Scientist: The target is an AsnC/Lrp ligand binding domain-containing transcription regulator from Nitrososphaerota: MSKAFVAIHCETGKESQVIRKLTEIKGIKNVTGVLGLYDVIVEVESSDSMTLEQAVTGYIRKVPHVLSTMTLIVV

The starting binder has 86 residues: MSLEEAAERLARRIREVLSNVEIERISVERDLNGNTLTLVVQKEGEPILLARFRERDGRVEIEIAANVSEEEVERLLEAKREIEAQ

This is the structural model for those sequences.
Amino acid sequence: MSKAFVAIHCETGKESQVIRKLTEIKGIKNVTGVLGLYDVIVEVESSDSMTLEQAVTGYIRKVPHVLSTMTLIVV
Amino acid sequence: MSLEEAAERLARRIREVLSNVEIERISVERDLNGNTLTLVVQKEGEPILLARFRERDGRVEIEIAANVSEEEVERLLEAKREIEAQ
Repeated sequence: MSKAFVAIHCETGKESQVIRKLTEIKGIKNVTGVLGLYDVIVEVESSDSMTLEQAVTGYIRKVPHVLSTMTLIVV
Repeated sequence: MSLEEAAERLARRIREVLSNVEIERISVERDLNGNTLTLVVQKEGEPILLARFRERDGRVEIEIAANVSEEEVERLLEAKREIEAQ
């Protein structure tokens, strides 16, 4: 199993809505607000039922008001 | 060592290993598993490294995710081990 941190850029003023939706996704934890180009960092861990890629492309990127994402893999 | 002290030490090593970075420190309080602290390291606005600090059984555990050179990763992992040993 692998683990990653995903940085998420949201529409201005929609961060709370995005955070709320993100907390509903299984396998996503430790949602943290940040400053800079990205607004939110989430922790994602792969499972038997969901890969890191599936979590990003199938769930995180589908959340309304998410503009872009970037993934950093835990070393 | 506290999460804040561990983060200060790793941040100093990050600035020694990586040039032209901005470091943001974020603390999150958690009731069930203790506090966590996160360092977000950006270069020209792009996150290139993230370090998450957790307290486990009175010790600090550090997770590092990074998109930097292999040599830089090795130096940062050495710093991680040194900090966790204290």

How does it sit?

Colleague: Its strands lie against the target's sheet around Phe5, Ile41 and Leu72, reaching the target's Leu35 loop and terminal Val75. All structures and effects here are computed, not measured.

Scientist: Binder Gln42 hydrogen-bonds to the target's Leu35 backbone, Leu50 rests on target Phe5 and Ile41, and Ile64 holds target Val75. Where does a Q42W, L50Y, I64E mutant land?

Colleague: Below the start, with no reliable pose predicted. Bulky rings may crowd the interface, and glutamate suits valine poorly, but their effects can't be separated.

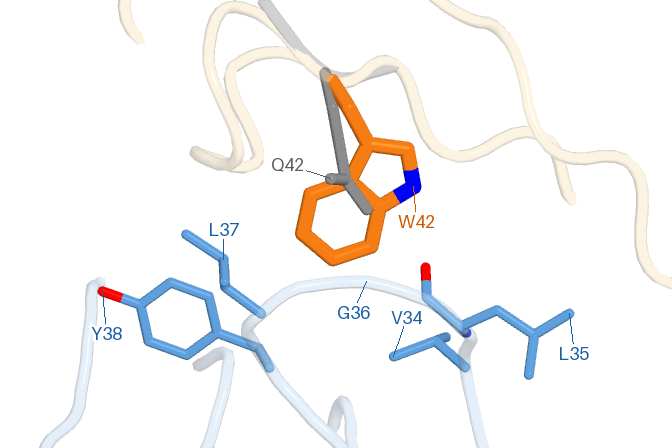
Q42W near target Leu35 and Leu37, with the old side chain gray, the new orange and target residues blue. The close-ups each come from a single predicted structure, whose polar contacts are dashed; the description keeps to bonds found in a majority of the models.

Scientist: Binder Glu46 touches target Met70. With E46K and L50I, should we expect improvement?

Colleague: Yes, improvement is expected, making this the running best. Lys46 keeps that contact, while Ile50 adds target Leu72 to Phe5 and Ile41. Its branched shape may suit that hydrophobic patch, though neither substitution is isolated.

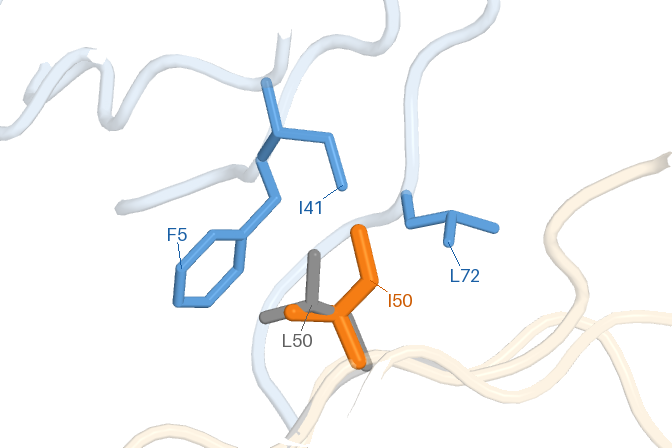
L50I with target Phe5, Ile41 and Leu72.

Scientist: Binder Pro47 lies on target Tyr38 and Met70; Arg52 touches target Phe5, hydrogen-bonds to Thr32 and salt-bridges Glu43. Could Q42D, P47L and R52L tighten the hold?

Colleague: Yes, a tighter hold is predicted, and all three carry forward. The pose shifts: Leu47 also reaches target Leu72, Leu52 keeps only Phe5, and Asp42 has no steady partner. Added hydrophobic packing may outweigh the lost polar bonds.

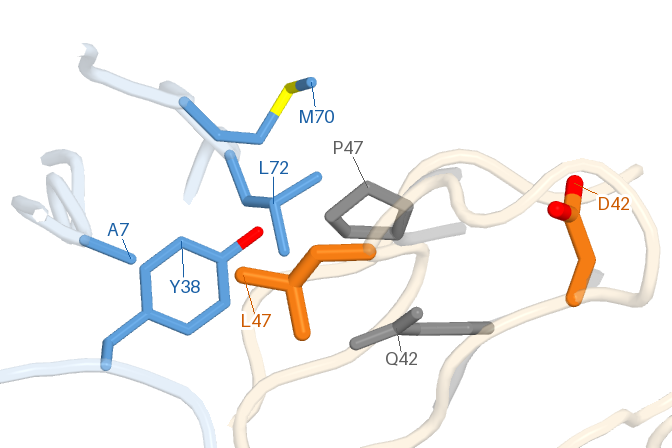
P47L and Q42D, with target Tyr38, Met70 and Leu72.

Scientist: Binder Ile50 now touches target Phe5 and Leu72, as does Ala65, which also meets Ile73 and Val74. Is binding gained or reduced with I50F and A65N?

Colleague: Greatly reduced in the prediction, with no dependable pose. Either larger side chain could overfill this hydrophobic patch.

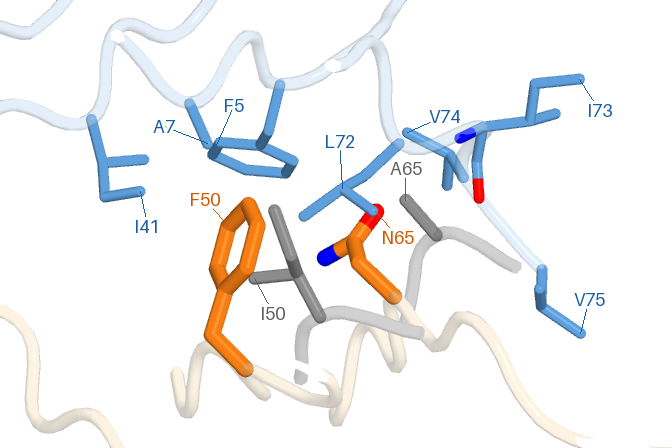
A65N and I50F near target Phe5, Ile41 and Leu72.

Scientist: Binder Arg54 salt-bridges target Glu43, near Lys3. Does R54K sacrifice strength?

Colleague: Yes, predicted strength drops. Lysine only grazes target Asn30 and Glu43, suggesting the bridge needs arginine's reach and broad charged tip.

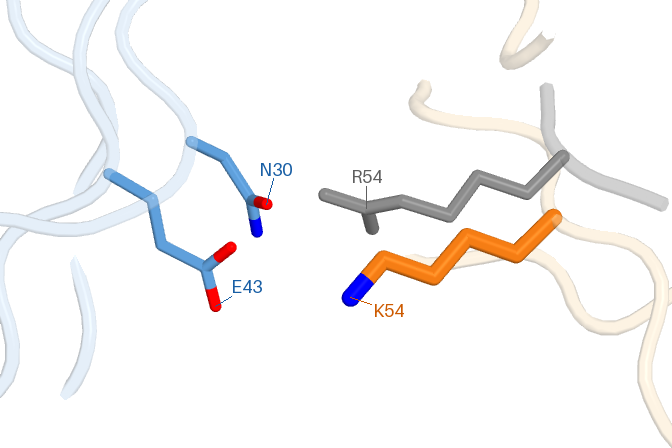
R54K with target Asn30 and Glu43.

Scientist: Binder Asp31 hydrogen-bonds to target Thr32, Asn33 brushes target residues 30 to 32, and Leu77 brushes target Val75. Where does D31S, N33I, L77W land?

Colleague: Far below the running best, without a trustworthy predicted pose. Losing the aspartate's bond or adding bulk could be responsible.

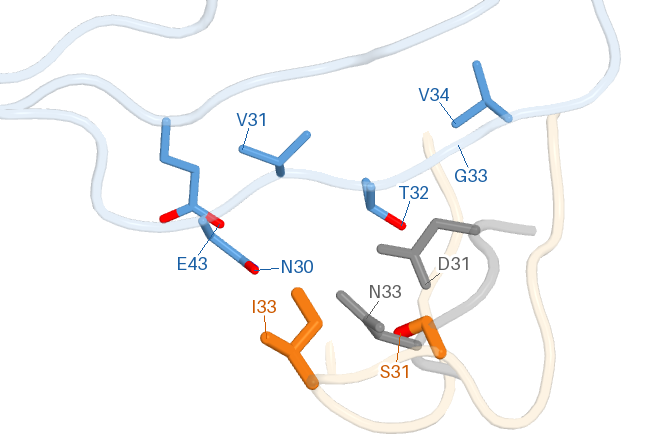
N33I and D31S near target Asn30, Val31 and Thr32.

Scientist: Binder Glu63 touches target Phe5 and salt-bridges Lys3, close to the like-charged Glu43. Should we expect E63Q to help?

Colleague: No, expect a decline. Glutamine keeps only Phe5, so the bridge is probably worth more than the repulsion costs.

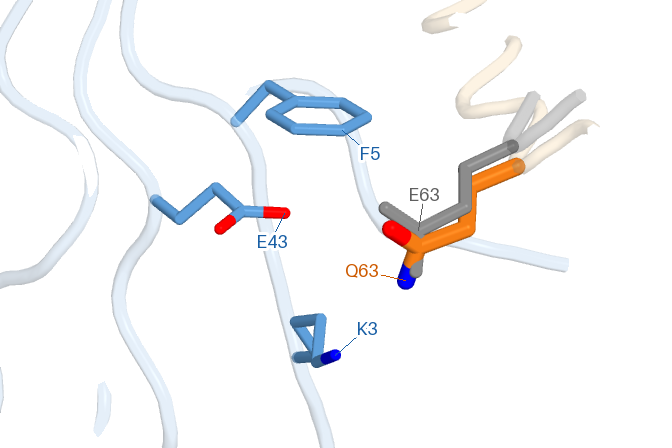
E63Q with target Lys3, Phe5 and Glu43.

Scientist: Binder Ala66 shares a backbone hydrogen bond with target Ile73. Could A66M with E63K grip more tightly?

Colleague: No, the modelled hold is far looser. Lys63 bridges target Glu43 but sits near positive Lys3, and Met66 loses the backbone bond. Both plausibly hurt.

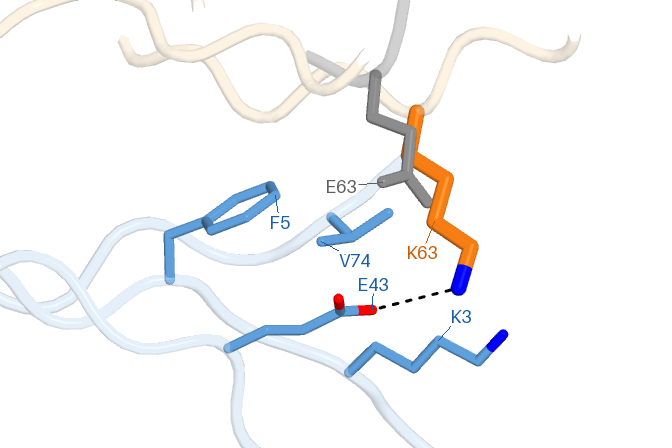
E63K with target Lys3, Phe5 and Glu43.

Scientist: Binder Leu52 touches target Phe5, Glu55 has no steady partner, and Ile64 meets target Val75 through backbone and side chain. Is binding gained or reduced with L52Q, E55M and I64F?

Colleague: Gained, by prediction, giving a new running best. Those residues keep the same partners, but the pose shifts, bringing binder Arg25, Ser27 and Glu29 against target residues 34 to 36. Phenylalanine may cover Val75 better, though the credit can't be assigned.

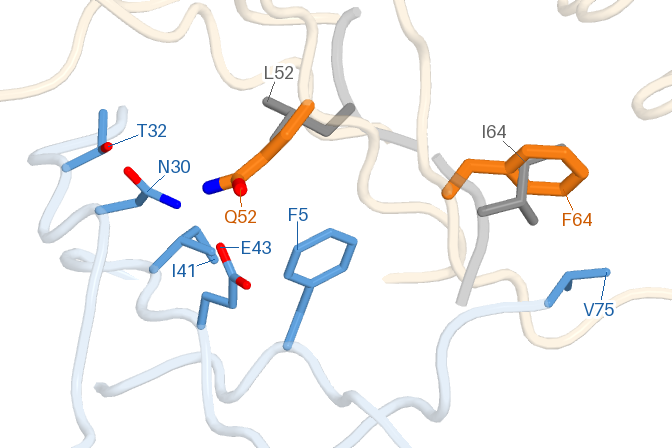
I64F and L52Q with target Val75 and Phe5.

Scientist: Binder Leu47 lies on target Tyr38 and Met70, Gln52 touches Phe5, and Met55 has no steady partner. Do L47P, Q52R and M55E sacrifice strength?

Colleague: Yes, predicted binding weakens. Pro47 keeps both partners, and Arg52 adds hydrogen bonds and a bridge to target Glu43. However, binder Arg25 and Ser27 lose their contacts, as does Asp42 its bond to the target's Leu37 backbone, perhaps outweighing those gains.

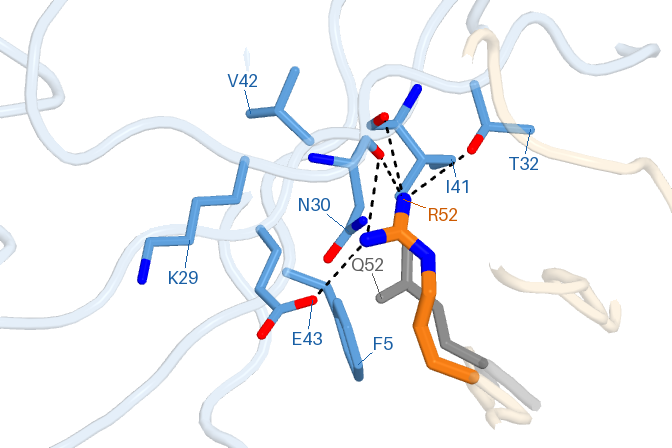
Q52R with target Phe5, Asn30, Thr32 and Glu43.

Scientist: Binder Gly45, in a loop, just brushes target Leu37. Where does G45Q land?

Colleague: Far below the running best in the prediction. Glutamine also just brushes it, while binder Arg25 and Ser27 let go. The loop may need glycine's backbone freedom.

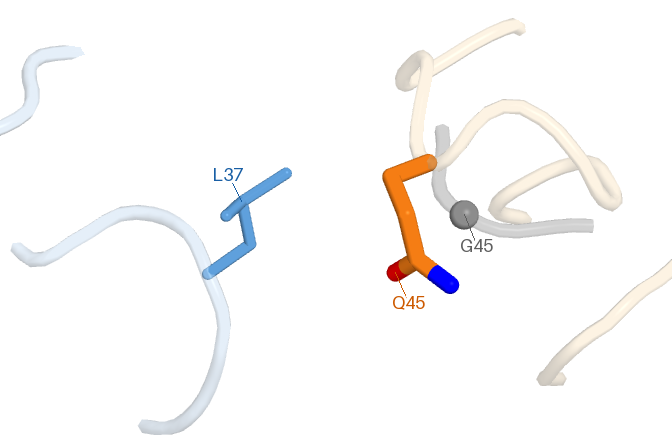
G45Q beside target Leu37.

Scientist: Binder Lys46 now only grazes target Leu37. Should we expect improvement from restoring glutamate with K46E?

Colleague: Yes, improvement is expected, and it carries forward. Glutamate makes the same slight contact, so the contacts don't explain the gain.

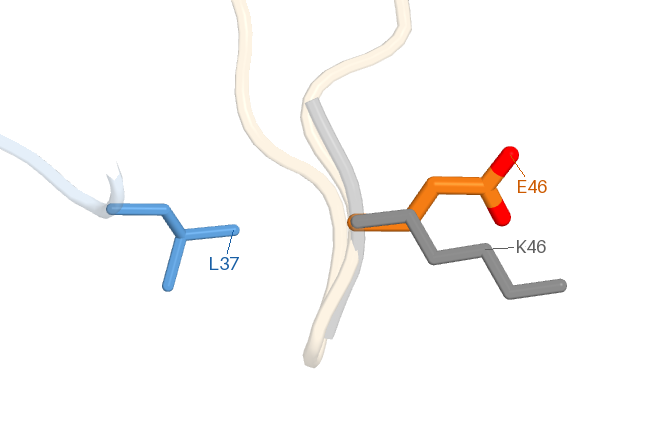
K46E beside target Leu37.

Scientist: Binder Gln52 rests on target Phe5. Could Q52L tighten the hold?

Colleague: Yes, the predicted hold tightens, making this the running best. Leucine packs against target Phe5, Asn30 and Glu43, and probably suits the aromatic ring better. That suggests the earlier gain with L52Q came from its companion substitutions.

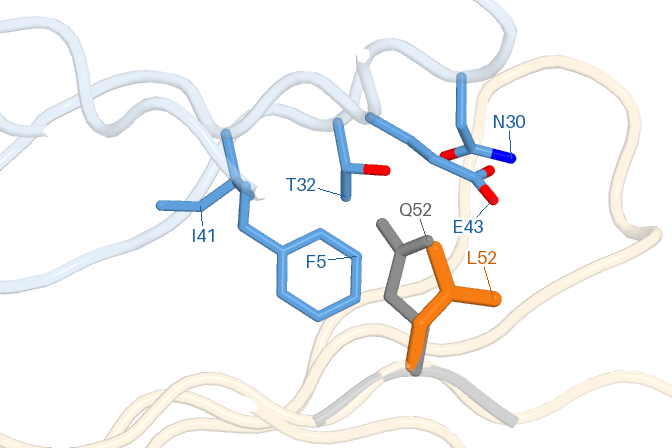
Q52L with target Phe5, Asn30 and Glu43.

Scientist: Binder Ser27 hydrogen-bonds to the target's Leu35 backbone, Leu47 lies on target Tyr38 and Met70, and Glu61 has no steady partner. Is binding gained or reduced with S27P, L47P and E61D?

Colleague: Sharply reduced, as modelled. Pro47 keeps its partners and Asp61 still has none, but Pro27 loses its contact. Proline cannot donate a hydrogen bond and may distort that strand, whose Arg25 and Glu29 also disengage.

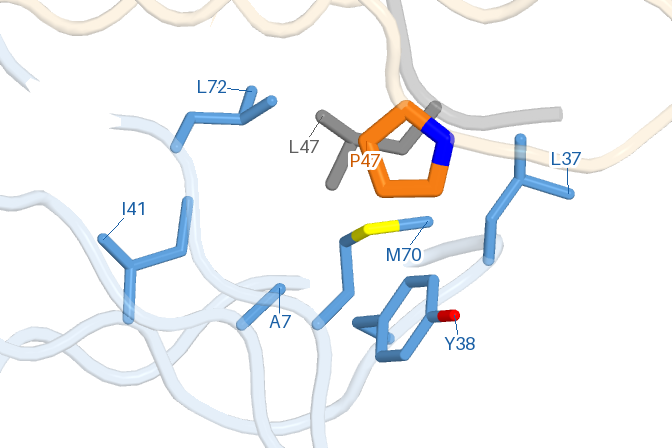
L47P with target Tyr38 and Met70.

Scientist: Binder Thr36 hydrogen-bonds to target Asn30, Asp42 to the target's Leu37 backbone, and Phe64 holds target Val75. Do T36S, D42T and F64I sacrifice strength?

Colleague: Yes, a large loss is predicted. Ile64 still holds Val75, but Ser36 and Thr42 have no steady partners. Their missing hydrogen bonds are a plausible cause.

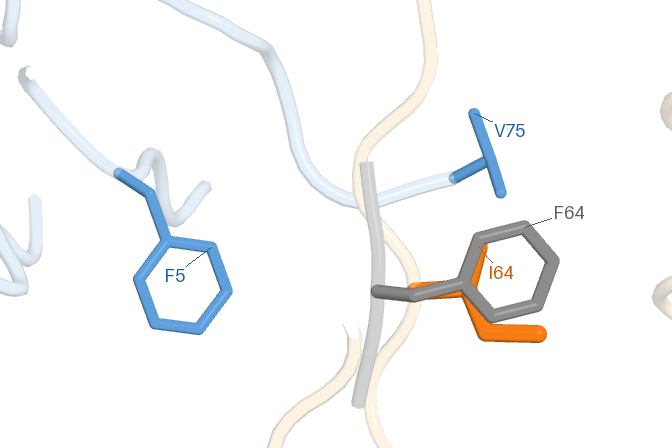
F64I with target Val75 and Phe5.

Scientist: Binder Arg25 rests against target Gly36. Where does R25K land, combined with G45R near target Leu37 and F64Y at Val75?

Colleague: Far below the running best, by prediction. Lys25 and Arg45 make no steady contact, and Tyr64 keeps the backbone bond but loses the packing. Replacing Gly45 could be enough, since that alone was costly.

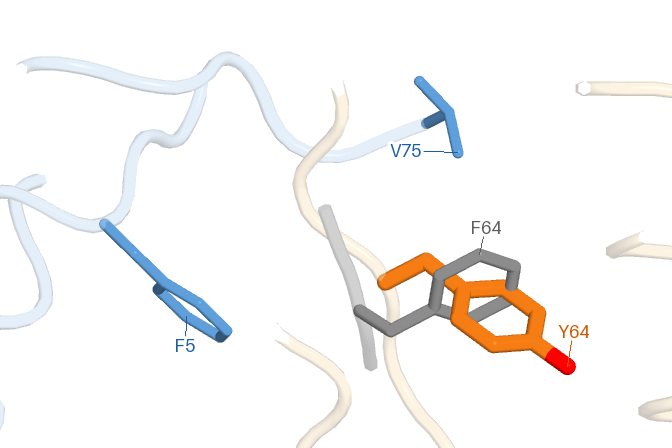
F64Y with target Val75 and Phe5.

Scientist: Should we expect improvement from L47V, where leucine covers target Tyr38 and Met70?

Colleague: No, expect a steep decline. Valine touches both, yet binder Arg25, Ser27 and Thr36 lose their contacts. The shorter side chain may seat the whole binder differently.

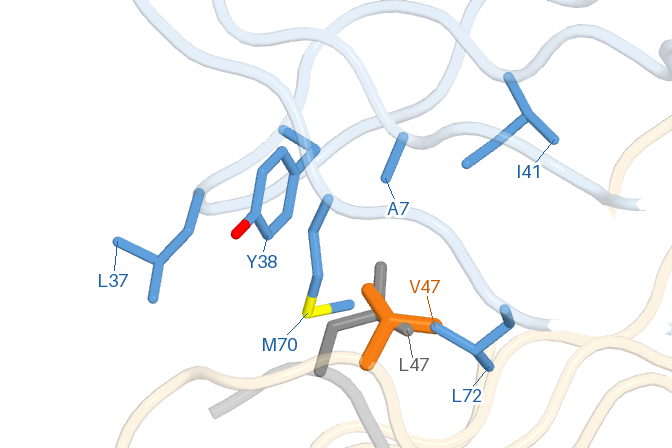
L47V with target Tyr38 and Met70.

Scientist: Binder Ile50 covers target Phe5, Ile41 and Leu72; Leu52 meets Phe5, Asn30 and Glu43; Phe64 holds Val75. Could I50L, L52R and F64I tighten the hold?

Colleague: No, a much looser hold is predicted. Leu50 keeps its partners and Arg52 adds hydrogen bonds and a bridge to target Glu43, but Ile64 stops packing against Val75, and Leu47 leaves Met70. Again, arginine's polar bonds don't seem to compensate.

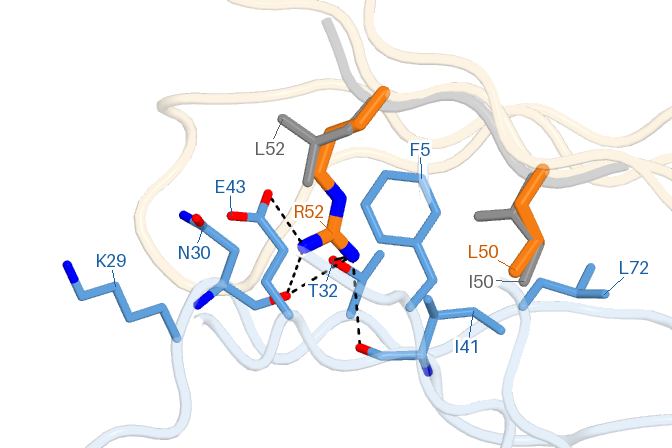
L52R and I50L with target Phe5, Ile41 and Glu43.

Scientist: Which design is best overall?

Colleague: The Q52L mutant, with a confident interface and far better predicted binding than the start. It differs from the start by Q42D, P47L, L50I, R52L, E55M and I64F: MSLEEAAERLARRIREVLSNVEIERISVERDLNGNTLTLVVDKEGELILIALFRMRDGRVEIEFAANVSEEEVERLLEAKREIEAQ

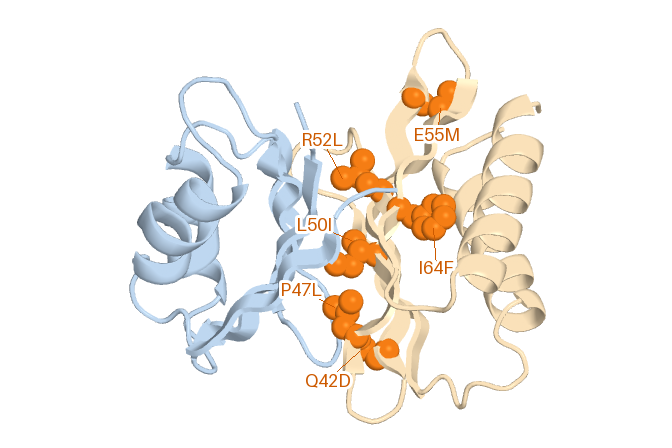
The final complex, with the target pale blue, the binder pale orange and changed side chains as orange spheres.

Scientist: So what does this target want?

Colleague: The predictions favor a snug hydrophobic center: binder Ile50, Leu52 and small Ala65 around target Phe5, Leu47 on Tyr38 and Met70, and Phe64 on Val75. At the rim, they favor binder Arg54 facing target Glu43 and Glu63 facing Lys3, with Ser27, Thr36 and Asp42 supplying hydrogen bonds. Single substitutions support binder Gly45, Glu46, Leu47, Leu52, Arg54 and Glu63; the rest is inferred from combinations and contacts.

The predictions argue against shortening Leu47, replacing Gly45 or weakening either salt bridge. Less directly, they discourage aromatic rings at binder position 50 and trading packing at 52 for extra polar bonds.